The nanobody in this run covered a mixed surface on a bacterial DUF2185 domain-containing protein: a largely nonpolar patch of β-strands, a strongly acidic loop, and a neighboring stretch that runs into a helix. All structures and binding effects described here came from computation, and none was measured.

Target sequence: MIEPWPFLDPRNVAVFTTQSVLENRAPILMVTHDEDDGSWQFLDGTVPKTEDGRIMGLEEIVSKDHSILELADLPEGWMAYRQTPLSPWKRMKHGSSNYEE

Starting nanobody: QVQLQESGGGLVQAGGSLRLSCAASGITLSTYRAAWYRQTPGKQRERIAIINIGGIPRYVDSVKGRFTISRDDAKNTMYLQMNSLIPEDTAVYYCNLNRKLLDDIEDFWGRGTQVTVSS

Modelled complex:
């Protein structure tokens, strides 16, 4: 069990990821915190298809990659990305609409 | 083929309650965020409630405290409990399922159900 738990979200909240991340075939390179519904997504940095989307618990995602803990304060409407698992996270704001990049 | 079917609409007196249901077929609800929209003639659809995949709801101010969105993923159905109805709630109510992964968006709509609140 990860302690202290730095997210406002519960450990078991459902979050989005992709099949490749779930199956440990790809690293987590992009994280989004949705302004519209407060949900989290953990992506491998490729262009995802919704059909490849999977649900996990938030603590399960953190157990795959402890660097996620430093993103616990990522505001809604923001995303973080990194080029490799060894790169620092870079944060950027998506604005009020996730449909316009 | 994905279909969303609303039910539970109708005529109700002011102060009354209705429970809207949205049954999904051809799709599994659990990986989608769910929302209720409403539309009056001549106006754009307004999202009034949304519930994310984690079950956390959000509402517009005009329905907060009166309406409750919920989901039952085992029944592949979502709901809108509407209490303390007022004539201004008269509209066609639509259910919506939405899933977005970065820029890839799936968006499905029901046909709508009329709610009419008489004074």

Residues are numbered sequentially along each chain, without an antibody numbering scheme. In the starting model, the binder's Arg33, Arg47 and Arg58 faced the target's acidic loop, Asp34 to Asp37. Ile53 of CDR2 lay on the target's strands around Phe16, while CDR3 reached across to the target's Gln41, Pro48 and Thr50. Each round made one mutation in the parent, meaning the best design up to that point, and was compared with it.

## Round 1: Gly54 to Leu

Gly54, in the binder's CDR2, only grazed the target's Val13 and Ala14. Replacing it with Leu was predicted to be severely damaging, and the parent was kept. The mutant could not be placed reliably on the target. There may have been no room for a side chain, or the loop may have needed a backbone conformation that glycine adopts most easily.

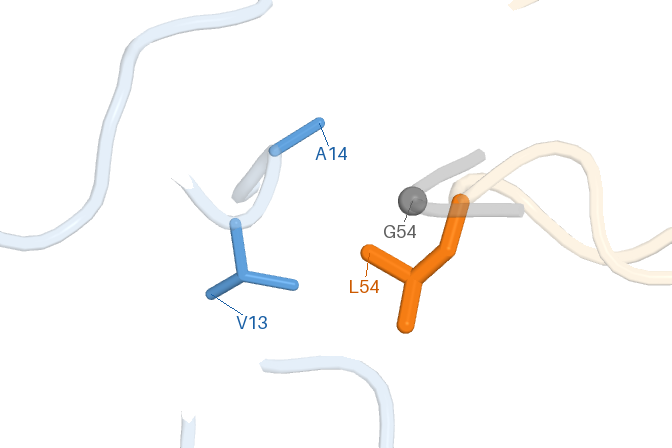
Gly54 to Leu beside the target's Val13 and Ala14, with the old residue in gray, the new one in orange and target residues in blue. Each close-up shows one of several predicted models, with close polar atoms joined by dashes; the description keeps to bonds found in a majority of the models.

## Round 2: Ile56 to Thr

Further along CDR2, Ile56 had no consistent contact with the target. Its mutation to Thr was computed to be unfavorable and was dropped. No dependable model of the complex emerged, so contacts offered no explanation, although the isoleucine may have helped support its own loop.

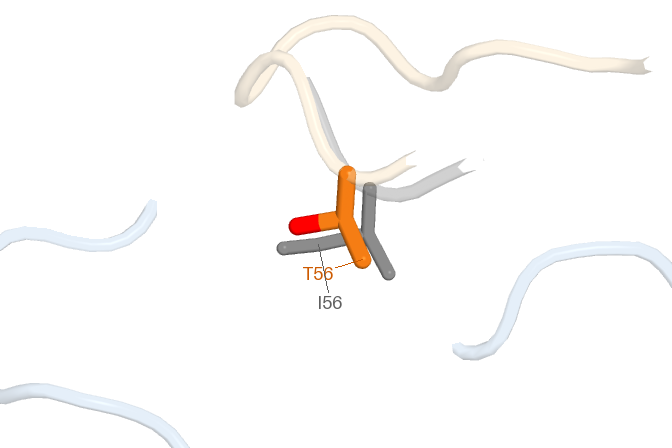
Ile56 to Thr, with no target residue near enough to draw.

## Round 3: Asp103 to Gly

Asp103 in CDR3 just brushed Asn98 in the target's tail. Changing it to Gly gave a predicted loss, leaving the parent in place. The glycine made no lasting contact. The binder's Arg33 gained packing against the target's Asp37, but Leu102 lost its backbone hydrogen bond to the target's Gln41, Leu101 left Thr50, and Ile53 left Ile55. A more flexible CDR3 could account for this loosening.

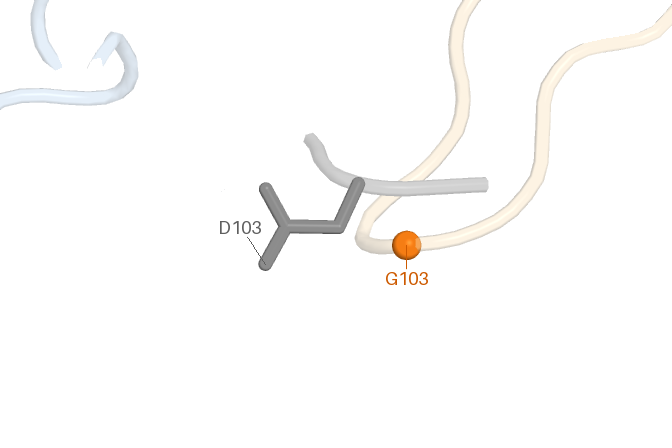
Asp103 to Gly, with the old binder superimposed on the new pose and no target residue close enough to show.

## Round 4: Arg99 to Met

The binder's Arg99, also in CDR3, rested against the target's Phe16 and Thr50. Mutation to Met was predicted to be advantageous, and this design became the parent. Met99 kept only the Thr50 contact. Elsewhere, the binder's Arg33 settled against the target's Asp37, and Glu106 lost its hydrogen bond to Thr50. The contacts did not clearly explain the gain, but a neutral, flexible chain may have suited the edge of a nonpolar patch better than a charge with no salt-bridge partner.

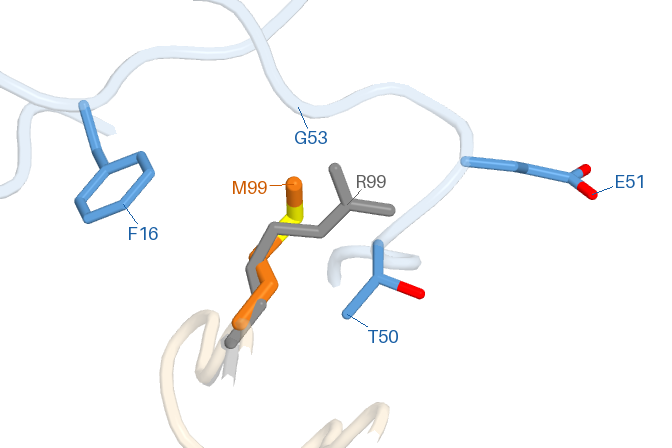
Arg99 to Met among the target's Phe16, Thr50, Glu51 and Gly53.

## Round 5: Ser30 to Ala

In CDR1, Ser30 made glancing contact with the target's Ile55. Ala was predicted to be tolerated, with essentially no change, so the parent retained serine. The alanine touched Ile55 just as lightly, suggesting that the hydroxyl contributed little.

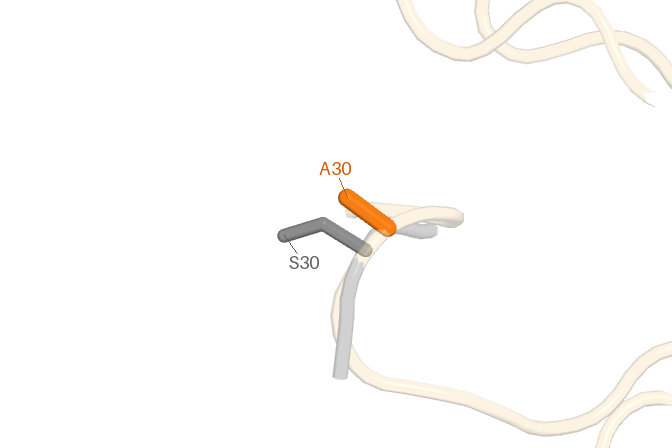
Ser30 to Ala, with no target residue within drawing distance.

## Round 6: Ser30 to Phe

The same serine, at the fringe of the target's Ile55, was next changed to Phe. This mutant was expected to be a weaker binder and was set aside. The ring did lie against Ile55, and the binder's Arg47 gained a hydrogen bond to the backbone of the target's Asp36, so the contacts left the loss unexplained. Taken with the alanine result, it suggested that this position preferred a small residue.

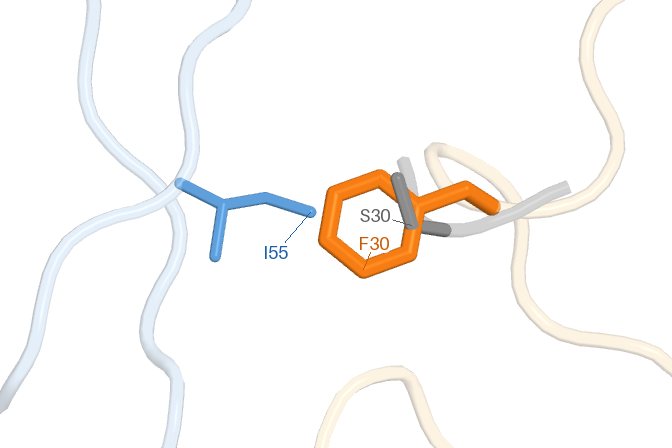
Ser30 to Phe next to the target's Ile55.

## Round 7: Arg58 to Leu

Arg58 of CDR2 formed a salt bridge with the target's Glu76, hydrogen-bonded to the backbone of Glu35 and leaned on Asp37. Substituting Leu produced a large predicted loss, and the parent stood. Leu58 preserved only the packing on Asp37. The binder's Arg33 gave up its salt bridge to the target's Asp36 and picked up Phe16 and Ser39, while Arg47 gained a bond to the Asp36 backbone. These adjustments apparently could not replace a positive hydrogen-bond donor in such acidic surroundings.

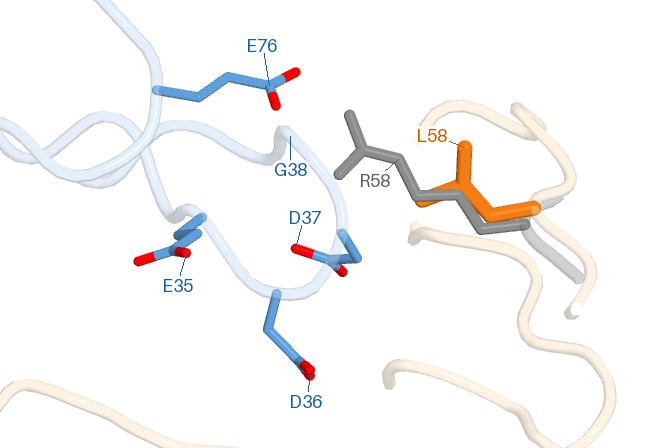
Arg58 to Leu with the target's Glu35, Asp36, Asp37, Gly38 and Glu76.

## Round 8: Leu101 to Thr

Leu101 in CDR3 nestled among the target's Phe16, Pro48 and Thr50. Thr at this position was predicted to diminish binding sharply and was not kept. The binder shifted, bringing Thr101 against the target's Asn12. Its Thr31 and Ile53 both lost the target's Ile55, and Leu102 lost the backbone bond to Gln41. The shorter, more polar side chain probably could not fill the hydrophobic site that held the loop in place.

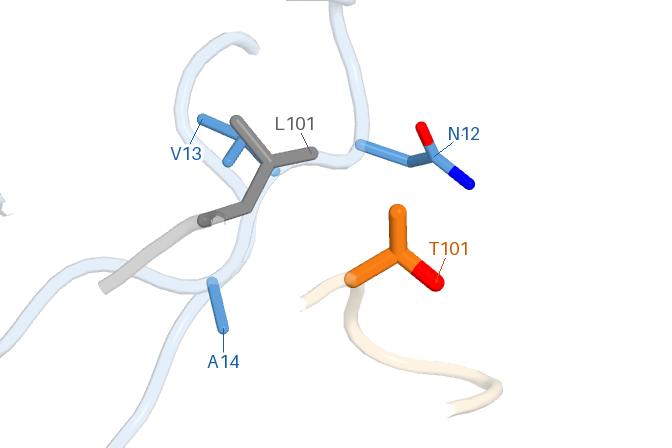
Leu101 to Thr near the target's Asn12, Val13 and Ala14, with the old binder overlaid on the new pose.

## Round 9: Ile53 to Thr

The binder's Ile53 covered the target's Ala14, Val15, Phe16 and Ile55. The change to Thr was computed to be unfavorable, so isoleucine stayed. Thr53 still met Phe16 and hydrogen-bonded to the backbone of Ala14, but the rest of the packing disappeared. The new bond seemingly did not repay the loss of nonpolar coverage.

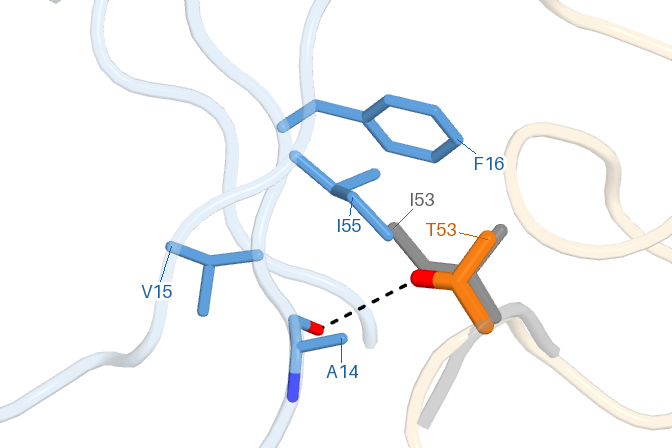
Ile53 to Thr against the target's Ala14, Val15, Phe16 and Ile55.

## Round 10: Asn98 to Arg

The binder's Asn98, at the start of CDR3, had no persistent contact with the target. Mutating it to Arg was predicted to boost binding greatly, and the mutant, which also carried Met99, became the parent. Arg98 made no persistent contact either. The binder's Ile50 came to rest on the target's Asp37 and Arg58 gained a hydrogen bond to the Asp36 backbone, while Arg33 lost its salt bridge to Asp37. The effect looked indirect, perhaps from a better-positioned CDR3 or from longer-range attraction to an acidic target.

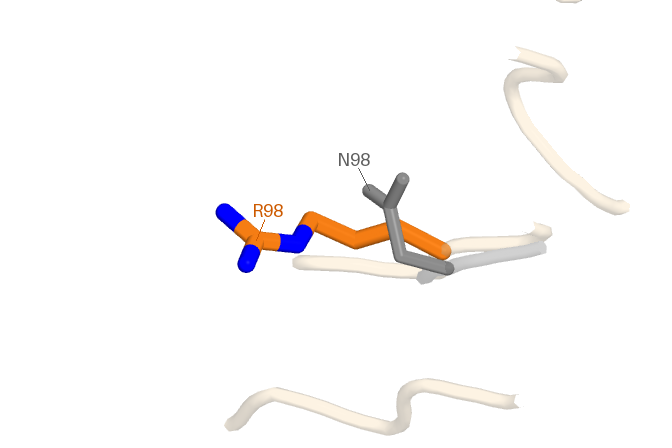
Asn98 to Arg, with no target residue close enough to appear.

## Round 11: Gly54 to Leu

In the new parent, Gly54 still skimmed the target's Val13 and Ala14, and Leu was tried once more. The mutation was computed to be highly unfavorable and was discarded. Again the complex could not be modelled with confidence. The same result in both backgrounds pointed to a local constraint on space or backbone shape.

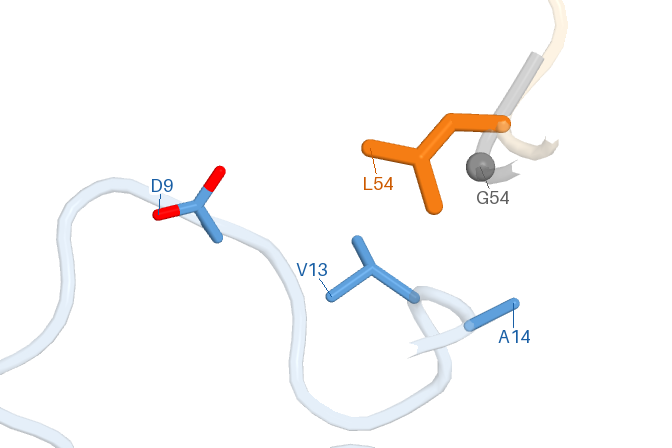
Gly54 to Leu alongside the target's Asp9, Val13 and Ala14.

## Round 12: Arg58 to Tyr

By now the binder's Arg58 bonded to the backbone of the target's Glu35 and Asp36, besides lying on Asp37 and pairing with Glu76. With Tyr in its place, the design was expected to be a much weaker binder, and arginine was retained. Tyr58 made only slight contact with Asp36. The binder's Arg47 gained packing there, but Arg33 lost its salt bridge to that aspartate, as it had with Leu58. Both results suggested that the guanidinium group helped organize the contacts around the acidic loop.

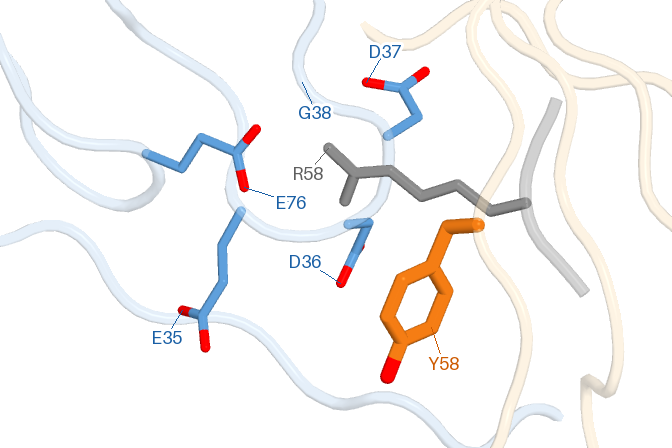
Arg58 to Tyr facing the target's Glu35, Asp36, Asp37, Gly38 and Glu76.

## Round 13: Asn52 to Arg

Asn52 in CDR2 sat against the target's Asp37 and hydrogen-bonded to its backbone. Arg here was predicted to be damaging and was not carried forward. It reached past Asp37 to form a salt bridge with the target's Asp9, touch Val13 and bond to the Gly38 backbone. The binder's Arg33 traded its Asp36 bridge for Asp37, and Arg47 engaged Asp36 more closely, but Ile53 lost the target's Ala14 and Val15. The longer side chain probably disturbed more than its new bonds were worth.

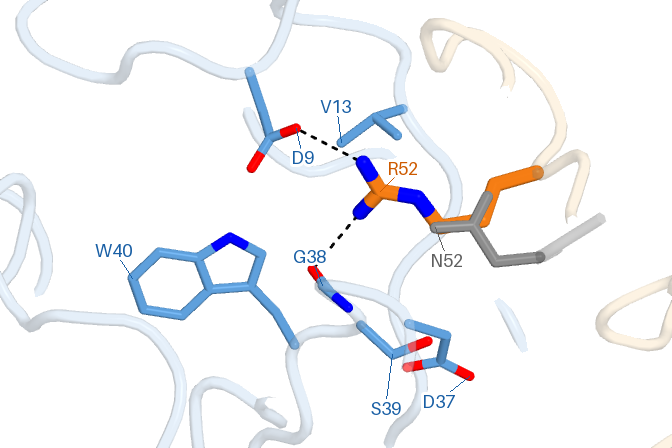
Asn52 to Arg with the target's Asp9, Val13, Asp37, Gly38, Ser39 and Trp40.

## Round 14: Leu101 to Asp

In this parent, the binder's Leu101 lay between the target's Phe16 and Pro48. Its mutation to Asp brought a steep predicted loss, and the parent was unchanged. No trustworthy binding arrangement was found. Burying a carboxylate in a nonpolar site would be costly, and, like threonine, aspartate lacked the hydrophobic bulk that this position seemed to need.

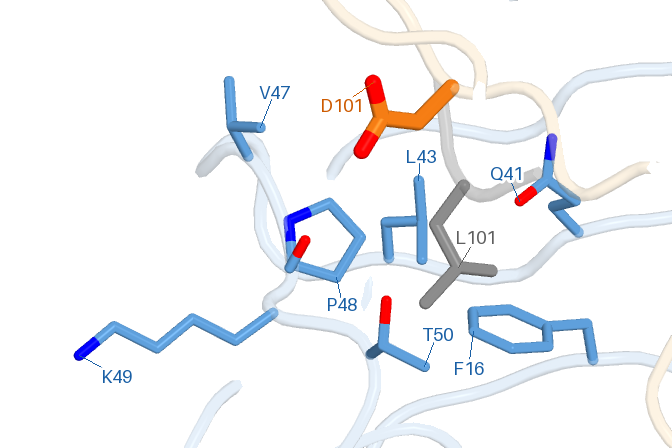
Leu101 to Asp amid the target's Phe16, Gln41, Leu43, Val47, Pro48, Lys49 and Thr50.

## Round 15: Ile53 to Ser

The binder's Ile53, now resting on the target's Ala14, Val15 and Phe16, was changed to Ser. This was predicted to be strongly damaging and was dropped. Ser53 merely grazed the target's Ala14, Phe16 and Ile55. The penalty exceeded that for threonine, albeit in a different parent, consistent with removing still more nonpolar surface.

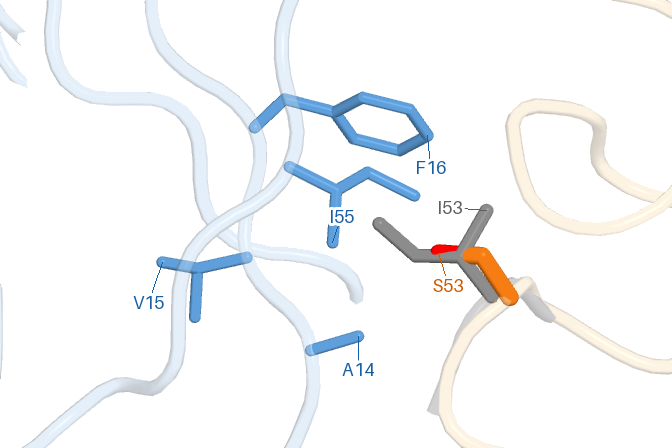
Ile53 to Ser over the target's Ala14, Val15, Phe16 and Ile55.

## Round 16: Ile53 to Pro

Pro was also tried in place of Ile53, on the same Ala14 to Phe16 strand of the target. The predicted loss was large, and the parent was kept. Pro53 held only Phe16, and the binder's Arg58 lost its bond to the target's Asp36 backbone. Framework residues Tyr37, Arg45 and Glu46 picked up contacts with Tyr99 and Glu100 in the target's tail, evidently without compensating. Proline, though nonpolar, covered less of the strand and may have distorted CDR2.

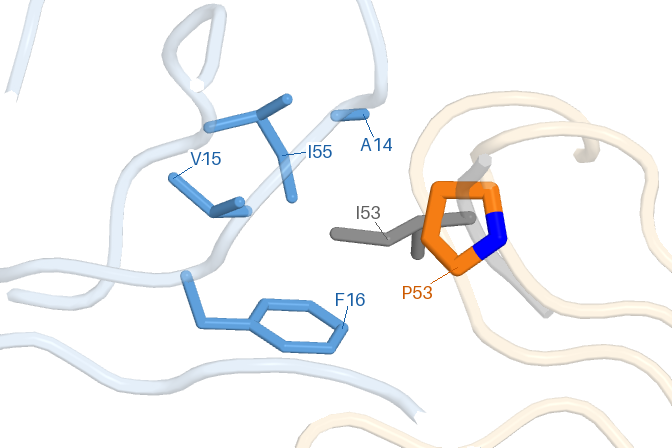
Ile53 to Pro beside the target's Ala14, Val15, Phe16 and Ile55.

## The resulting design

The best design was the one from round 10, carrying Arg99 to Met and Asn98 to Arg. It was expected to be a much stronger binder than the starting nanobody, and its interface was modelled with confidence.

Final nanobody: QVQLQESGGGLVQAGGSLRLSCAASGITLSTYRAAWYRQTPGKQRERIAIINIGGIPRYVDSVKGRFTISRDDAKNTMYLQMNSLIPEDTAVYYCNLRMKLLDDIEDFWGRGTQVTVSS

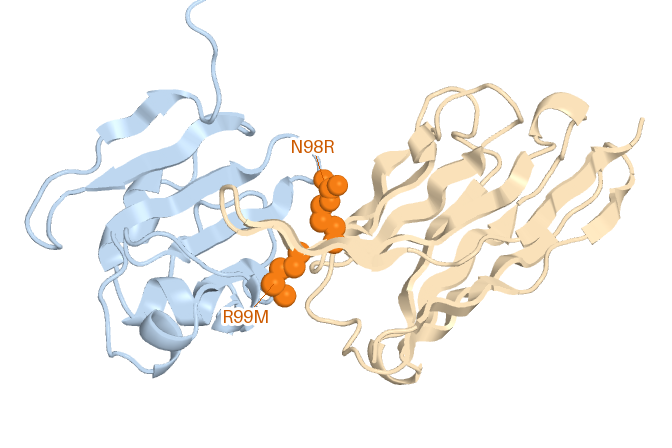
The final complex, with the target in pale blue, the binder in pale orange and the side chains that differ from the start as orange spheres.

## What this target wants from a binder

The predictions favored sizeable aliphatic side chains on either side of the target's Phe16: the binder's Ile53 along the Ala14 to Phe16 strand, and Leu101 toward Pro48. At the acidic loop they favored Arg58, bonding to the backbone and pairing with the target's Glu76, together with the compact Asn52 at Asp37. In CDR3 they preferred Met99 against the target's Thr50 and Arg98 outside direct contact.

Other binder residues supported the modelled interface but were never mutated. Arg33 and Arg47 formed salt bridges with the target's Asp36, the Lys100 and Leu102 backbones bonded to Gln41, and Asp104 and Glu106 met Thr50.

The predictions argued against smaller or polar residues at binder positions 53 and 101, neutral replacements for Arg58, and added bulk at 30, 52 or 54. They also favored keeping Ile56 and Asp103, which hardly met the target but may have shaped their loops.